# Substitutions in a minibinder against an MBL fold metallo-hydrolase

The target was an MBL fold metallo-hydrolase from Bacillales.

Target sequence: MWGPKGTEKMMVHMNKAYKADLDARDDSGNGNVEGASIVANDIKEGIVYNKKGIEVIAFKVDHKSIKPAFGYRVNYKGHSVVISGDTRYNENLIKFAKGADVVIHEVAAAKPDIESESIANILDLHTTPEEAGKVFSQIQPKLAVYSHIVLLGGLTEEKADLLERTKKTYEGTVLVGEDLLSIEIGEKVQVQQPVNEANSGN

Starting binder: GFKLVIFMSAGGSMVERLRAAKEMLERIKATKDDSPEADIAIAIVMMVAQQGADEAAVTDDEEEKKEIEELLREIKKLLDEILKSQ

A model of the two together, with the target as the first chain:
Amino acid sequence: MWGPKGTEKMMVHMNKAYKADLDARDDSGNGNVEGASIVANDIKEGIVYNKKGIEVIAFKVDHKSIKPAFGYRVNYKGHSVVISGDTRYNENLIKFAKGADVVIHEVAAAKPDIESESIANILDLHTTPEEAGKVFSQIQPKLAVYSHIVLLGGLTEEKADLLERTKKTYEGTVLVGEDLLSIEIGEKVQVQQPVNEANSGN
Amino acid sequence: GFKLVIFMSAGGSMVERLRAAKEMLERIKATKDDSPEADIAIAIVMMVAQQGADEAAVTDDEEEKKEIEELLREIKKLLDEILKSQ
């Protein structure tokens, strides 16, 4: 159950993101949003939810000109999930992810030998598969999952070789996330694919 | 243990991820789900919404930008409604 005190910091994060987007829409056509940066700079690291045994910690990550950007650690019943948000490789995420059971991380890739400055600039906002592997190697989660996958320059998932590139820097378990993927987190981490189940919660 | 449902796909567009987040909130609201799993799902929706707002702020695709902004408005409305019904 969401209580007023336990959810206010989460709602502040959400409302500031919405507000910055709405303000930028009024005048911004350039994709560079000074209003979003100003609003986001008021949000601080720390516990943003702590109710019903669930603790959510917001921590700053590095999304270059988009500031601040946050990742989140969710702790519940001695288990934990870290969600990177949109970020470049950054040490603060690794610090807050110490001991996490599951890391859900963004990843970006473009075709090899791409020479587009605009693609290079977009890539520089994100984490490459090799960089993500370095993150996972330092955390050693039971499971790493890619979500928010950015493929640039016409690159397809099949040609991106995300898992093969990650393996260059990390030997543990990495999955590419799918919609409605279910992860059971306990003594072991188990992945289940939802199958439009008729067995609804019995 | 606990179960976490991920509503994101490999290579899925931001619009598709936001639609999935919206559907998750609609389900939570319709069933009045107040479980810890629902609270965690709400936190994940907030993170996806933040990613959507960030993308809308920098994208040159005006059609995608407008669709993201509409979905963000709908998600905010659903979140507000869920919290009021507590």

All structures and changes in binding described here were computed, and none was checked by experiment.

## Serine 35 to glutamine, alanine 57 to tyrosine, valine 58 to tyrosine

The binder's loop residue Ser35 grazed target Lys52, while Ala57 and Val58 in helix 2 brushed target Asp21 and Ile66, respectively. The variant was predicted to be neutral, and the starting design remained the running best. Tyr57 reached target Ile66 and Tyr58 reached Leu125, while Gln35 stayed marginal. The extra packing may have been too peripheral to matter.

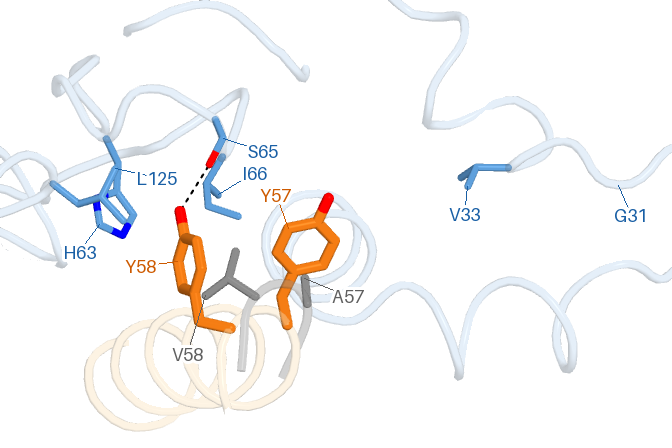
Alanine 57 and valine 58 to tyrosine near target Ile66 and Leu125, with old side chains gray, new ones orange and target residues blue. Each close-up shows one of several predicted models, with close polar atoms joined by dashes; a bond that most other predictions lack is treated as absent in the text.

## Methionine 14 to isoleucine, methionine 46 to glutamine, arginine 73 to aspartate

Binder Met46 in helix 2 lay against target Trp2, Met10, Met11 and Met14. The binder's own Met14 (helix 1) and Arg73 (helix 3) had no lasting contacts. By the score this variant was level with the running best, and it was dropped. The pose moved, and Gln46 kept only target Met14. Asp73 packed against and hydrogen-bonded to target Trp2, perhaps offsetting the lost nonpolar contact.

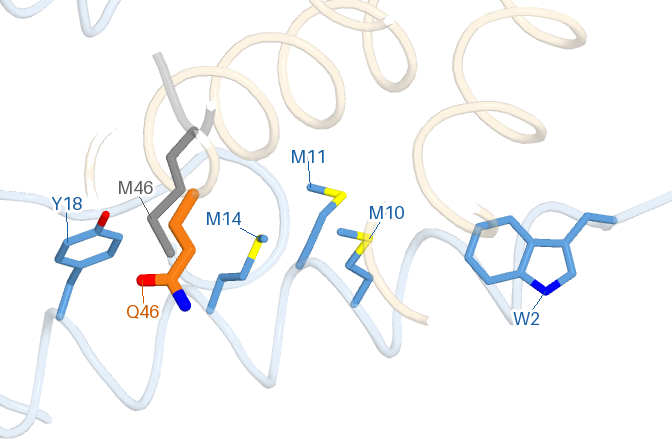
Methionine 46 to glutamine, with target Trp2, Met10, Met11 and Met14.

## Methionine 8 to glutamate, aspartate 39 to glutamate, lysine 76 to glutamate

Binder Met8, in the loop after the strand, touched target Ser147 and bonded through its backbone to Asp179. Asp39 in helix 2 engaged target Met1, Trp2, Tyr49, Lys52 and Ile54, and Lys76 in helix 3 rested on target Tyr18. These substitutions were predicted to be neutral together and were not kept. Glu39 preserved the Tyr49 hydrogen bond and Lys52 salt bridge, which may have cushioned its other losses. Glu8 lost the Asp179 bonds, and Glu76 left Tyr18.

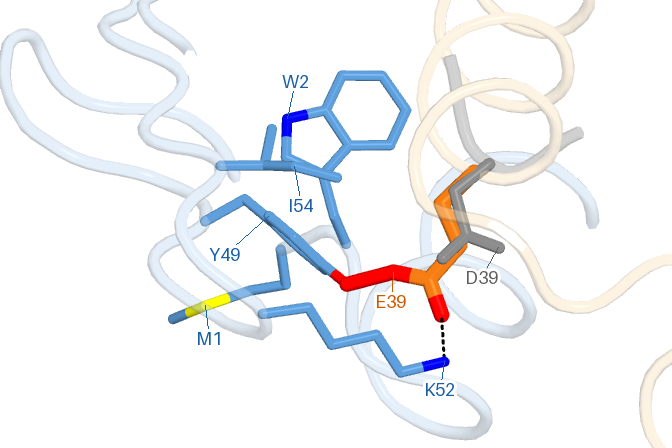
Aspartate 39 to glutamate, with target Trp2, Tyr49 and Lys52.

## Aspartate 34 to arginine, glutamine 51 to glutamate, alanine 53 to leucine

Binder Asp34, in a loop, touched target Met1 and bonded through its backbone to Lys52. In helix 2, Gln51 hydrogen-bonded to target Asp86 and touched His148, while Ala53 met Ala17. The predicted effect was neutral, leaving the running best unchanged. Arg34 retained the backbone bond. Glu51 put a negative charge beside Asp86, a likely cost that Leu53 may have balanced by packing on target Tyr18.

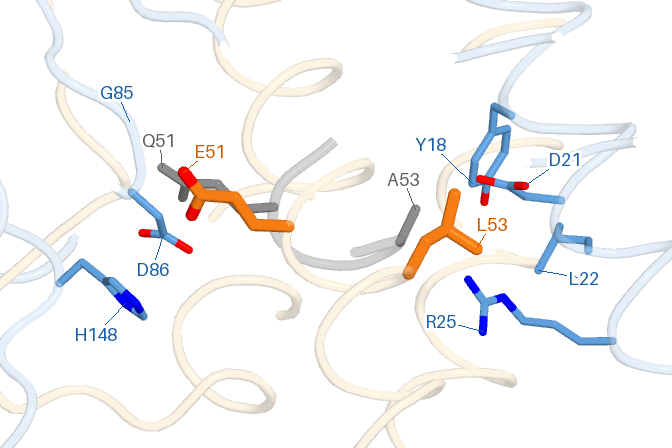
Glutamine 51 to glutamate and alanine 53 to leucine, with target Tyr18, Asp86 and His148.

## Phenylalanine 7 to glutamine, aspartate 54 to glycine, glutamate 55 to glutamine

Just past the binder's strand, Phe7 leaned on target Leu180. In helix 2, Asp54 sat near the like-charged target Asp86, and Glu55 had no regular partner. The variant was inferior by the score and was discarded. It could not be placed reliably on the target, so no contacts explained the result. Glycine may have loosened the helix, but the three substitutions were not separated.

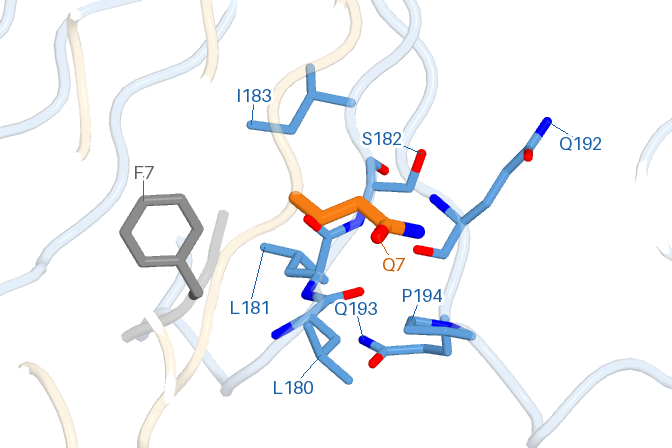
Phenylalanine 7 to glutamine near target Leu180, with the variant laid onto the earlier pose.

## Leucine 4 to isoleucine

Leu4, in the binder's strand, touched target Val81 and paired its backbone with Ile183. The substitution was predicted to be neutral and was not adopted. Ile4 kept both interactions and added packing on target Ile183 and Ile185. Either aliphatic side chain apparently suited this nonpolar surface.

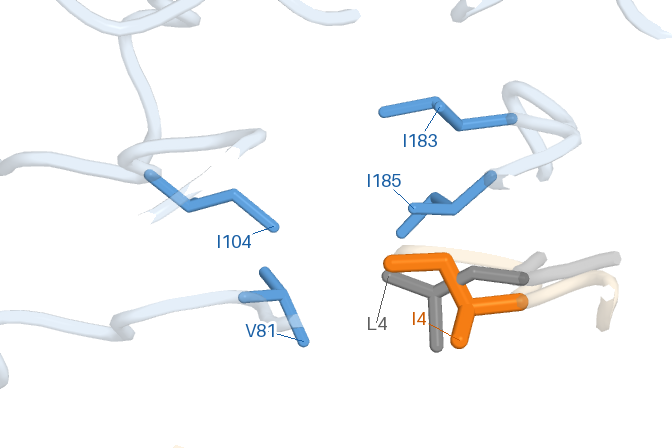
Leucine 4 to isoleucine, with target Val81, Ile183 and Ile185.

## Leucine 4 to isoleucine, alanine 20 to asparagine, glutamine 51 to tyrosine

Binder Leu4 again started against target Val81 and Ile183, and Gln51 against Asp86 and His148. Ala20 in helix 1 made no persistent contact. This combination was superior by the score and became the running best. Asn20 hydrogen-bonded to target Asp179, while Tyr51 packed on target Tyr72 and Gly85 and bonded to the Phe70 backbone. Since Ile4 alone had been neutral, the gain probably came from one or both of these new contacts.

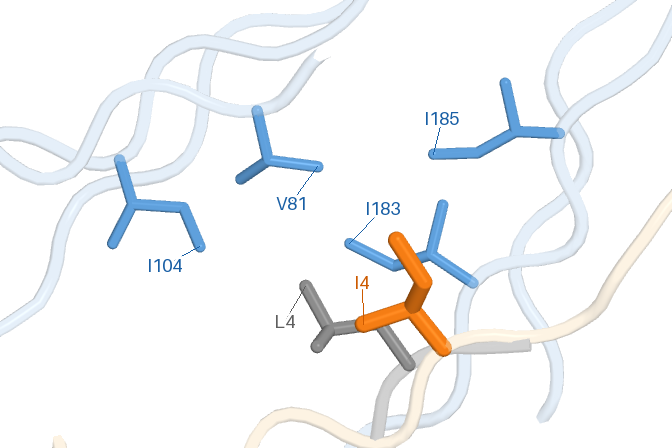
Leucine 4 to isoleucine, with target Val81, Ile104 and Ile183.

## Alanine 10 to serine

The binder's loop residue Ala10 rested against target Ile149. Serine was predicted to be neutral, so alanine stayed. The hydroxyl bonded to target Glu157 in place of that packing, plausibly an even trade.

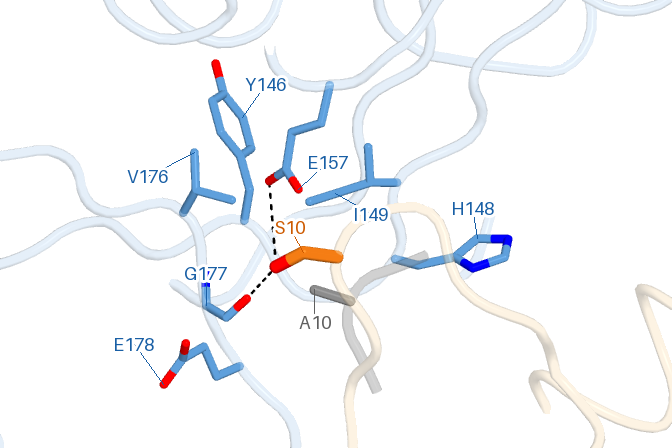
Alanine 10 to serine, with target Ile149 and Glu157.

## Lysine 3 to tyrosine, glycine 11 to glutamate, isoleucine 75 to valine

Binder Lys3 in the strand lay against target Glu184, Gly11 in the loop skimmed Ile149, and Ile75 in helix 3 had no steady partner. Predicted to be deleterious, the variant was rejected. The pose shifted, although Tyr3 kept Glu184 and bonded to target Gln192. Glu11 landed near target Glu157 and Glu158, making repulsion a plausible but unisolated cause.

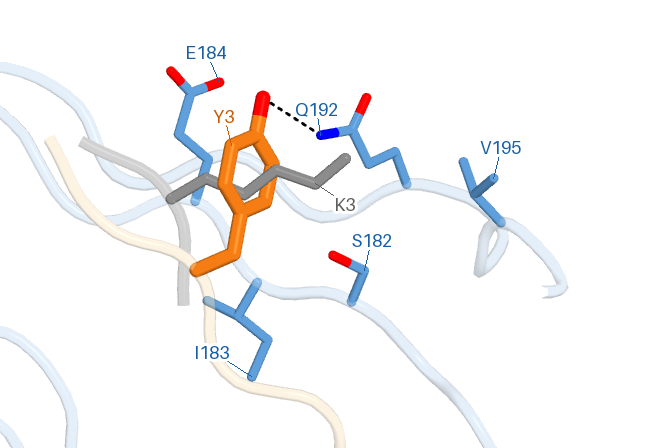
Lysine 3 to tyrosine, with target Glu184 and Gln192.

## Methionine 8 to phenylalanine

In the running best, binder Met8 made a backbone hydrogen bond to target Ser147. Phenylalanine left the score about level and was not retained. It packed on target Ile104 and Ser147 but lost the bond, and the two effects may have cancelled.

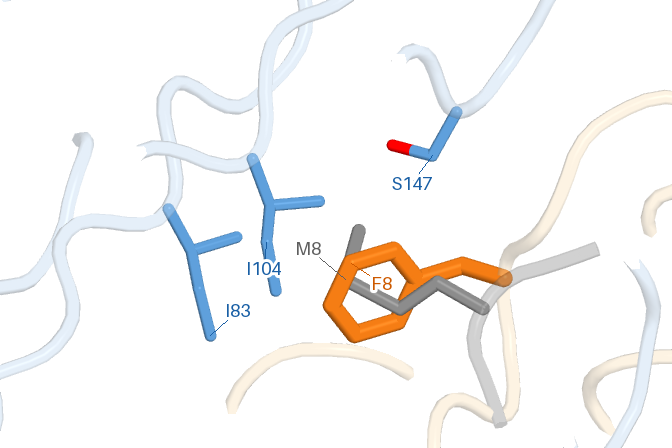
Methionine 8 to phenylalanine, with target Ile104 and Ser147.

## Methionine 8 to glutamate, methionine 47 to isoleucine, aspartate 54 to serine

Binder Met8 still bonded to target Ser147. In helix 2, Met47 packed against target Tyr72 and Ile83, while Asp54 now had no stable contact. The variant was predicted to be beneficial and replaced the running best. In a shifted pose, Glu8 hydrogen-bonded to target Ser147 and the His148 backbone, paired its backbone with Asp179, and touched Ile149, Gly177 and Glu178. Ile47 kept the same partners, and Ser54 made only glancing contacts. The Glu8 network was a likely contributor, but glutamate had not formed it in the earlier neutral variant, so it probably depended on context.

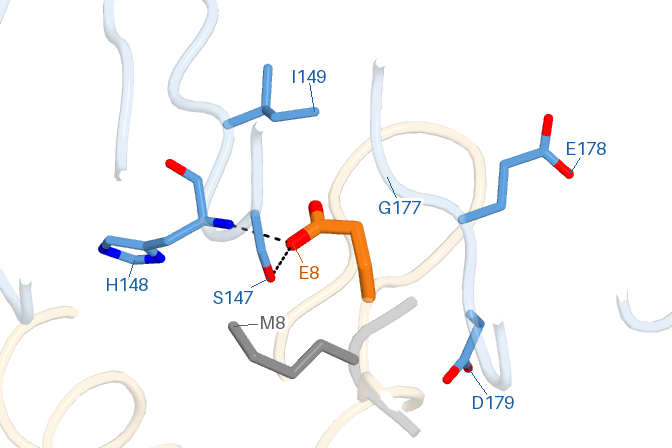
Methionine 8 to glutamate, with target Ser147, His148 and Asp179, and the old binder laid onto the new pose.

## Serine 54 to aspartate

Binder Ser54 lay just within reach of target Asp21, Arg25 and Asp86. Reverting it was predicted to be neutral, and serine remained. Asp54 again sat near Asp86 without evident penalty, suggesting that the preceding gain owed more to positions 8 or 47.

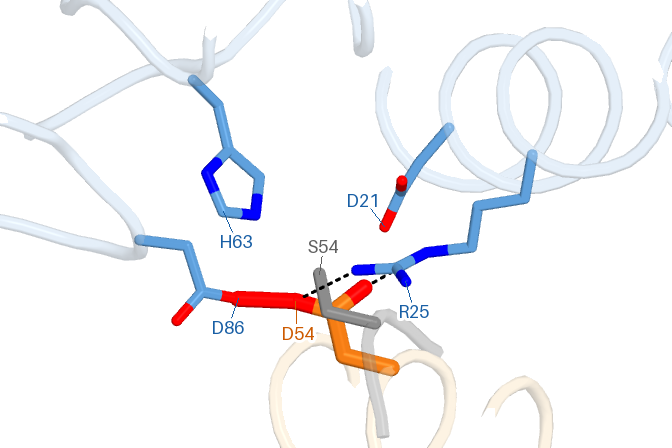
Serine 54 to aspartate, with target Asp21, Arg25 and Asp86.

## Phenylalanine 7 to proline

Binder Phe7 still packed against target Leu180. The variant was comparable by the score and was set aside. Proline scarcely reached Leu180, and binder Glu8 and Asn20 each lost a bond to target Asp179. The contacts did not explain this tolerance, but the aromatic ring appeared dispensable here.

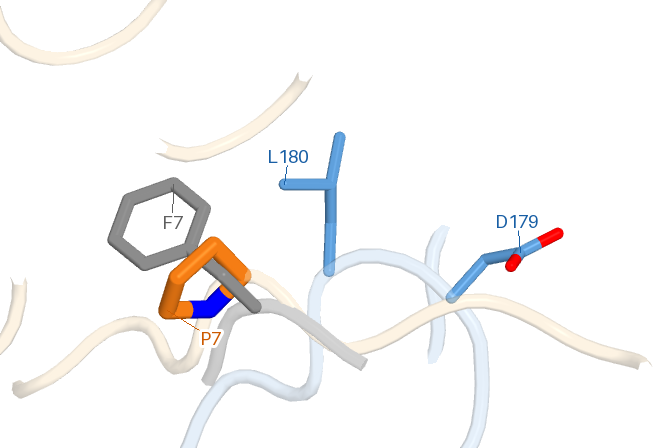
Phenylalanine 7 to proline, with target Asp179 and Leu180.

## Leucine 79 to isoleucine

Leu79 in the binder's helix 3 touched target Met11. Isoleucine proved superior by the score and entered the running best. It touched the same methionine, while binder Asn20 gained packing on target Asp179 and Ala57 lost Arg25. The gain belonged to this substitution, but the contacts gave no clear reason for it.

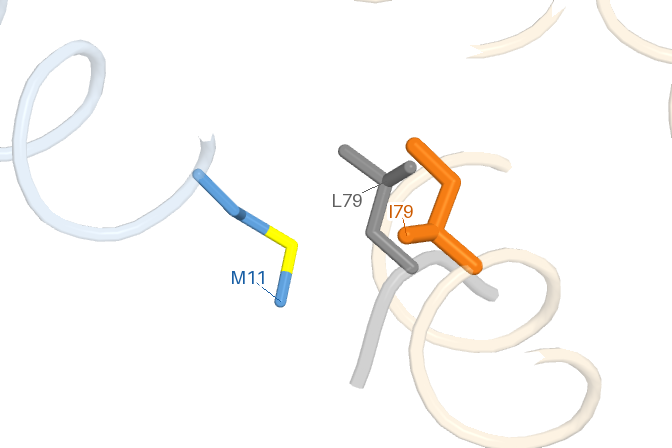
Leucine 79 to isoleucine, with target Met11.

## Asparagine 20 to serine, alanine 43 to isoleucine, lysine 77 to arginine

Binder Asn20 bonded to target Asp179 and touched Leu180. Ala43 in helix 2 met target Met10, and Lys77 in helix 3 had no lasting contact. The set was predicted to be beneficial and was carried forward. Ser20 preserved the hydrogen bond, Arg77 found no partner, and Ile43 reached target Tyr49 and Val56 as well as Met10. Fuller nonpolar packing was the likeliest reason, although Ile43 was not tried alone.

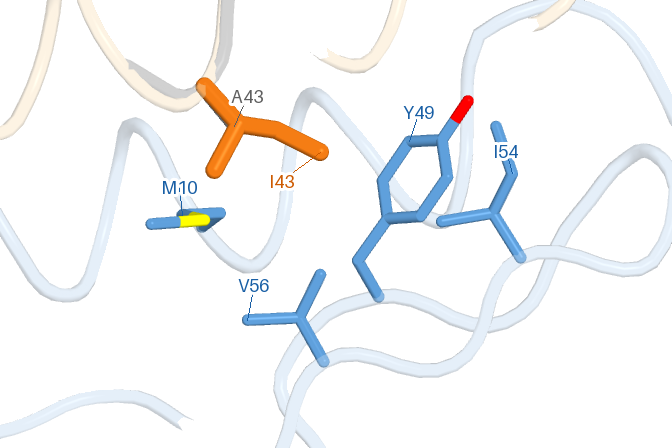
Alanine 43 to isoleucine, with target Met10, Tyr49 and Val56.

## The resulting design

That variant was the overall best, far superior to the start by the score, with a confidently predicted interface. It carried Ile4, Glu8, Ser20, Ile43, Ile47, Tyr51, Ser54, Arg77 and Ile79.

Final binder: GFKIVIFESAGGSMVERLRSAKEMLERIKATKDDSPEADIAIIIVMIVAQYGASEAAVTDDEEEKKEIEELLREIKRLIDEILKSQ

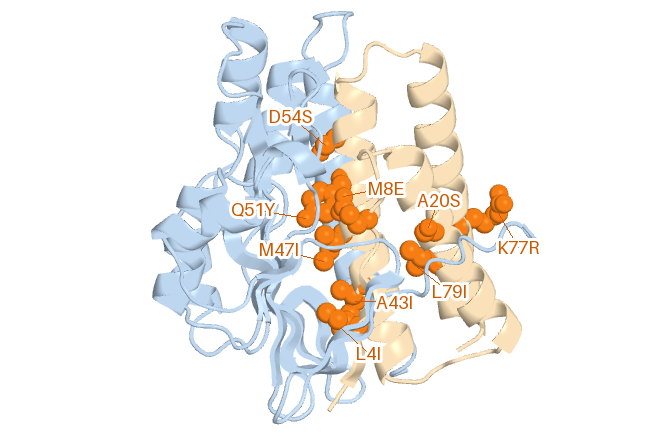
The final complex, with the target pale blue, the binder pale orange and side chains that differ from the start as orange spheres.

## What the predictions favored

The predictions favored a binder strand paired with the target backbone from Leu180 to Ile185, with nonpolar residues at binder positions 2, 4 and 6 covering target Val81, Ile104 and Ile183. Helix 2 supplied further hydrophobic packing: Ile43 on target Met10, Tyr49 and Val56, Met46 on the target's methionine-rich helix, and Ile47 on Tyr72 and Ile83. In helix 3, isoleucine was preferred to leucine at position 79.

Polar contacts completed the modelled interface. Binder Glu8 and Arg17 bonded around target Ser147 and His148, a small hydrogen-bond donor at position 20 met Asp179, and an acid at 39 met Tyr49 and Lys52. Binder Tyr51 ended against target Gly85, Asp86 and His148, bonding to the Gly85 backbone.

Extra bulk at binder positions 57 and 58 brought no predicted gain. An acid at 11, facing target Glu157 and Glu158, and glycine at 54 were the most plausible things to avoid, though each appeared only alongside other substitutions.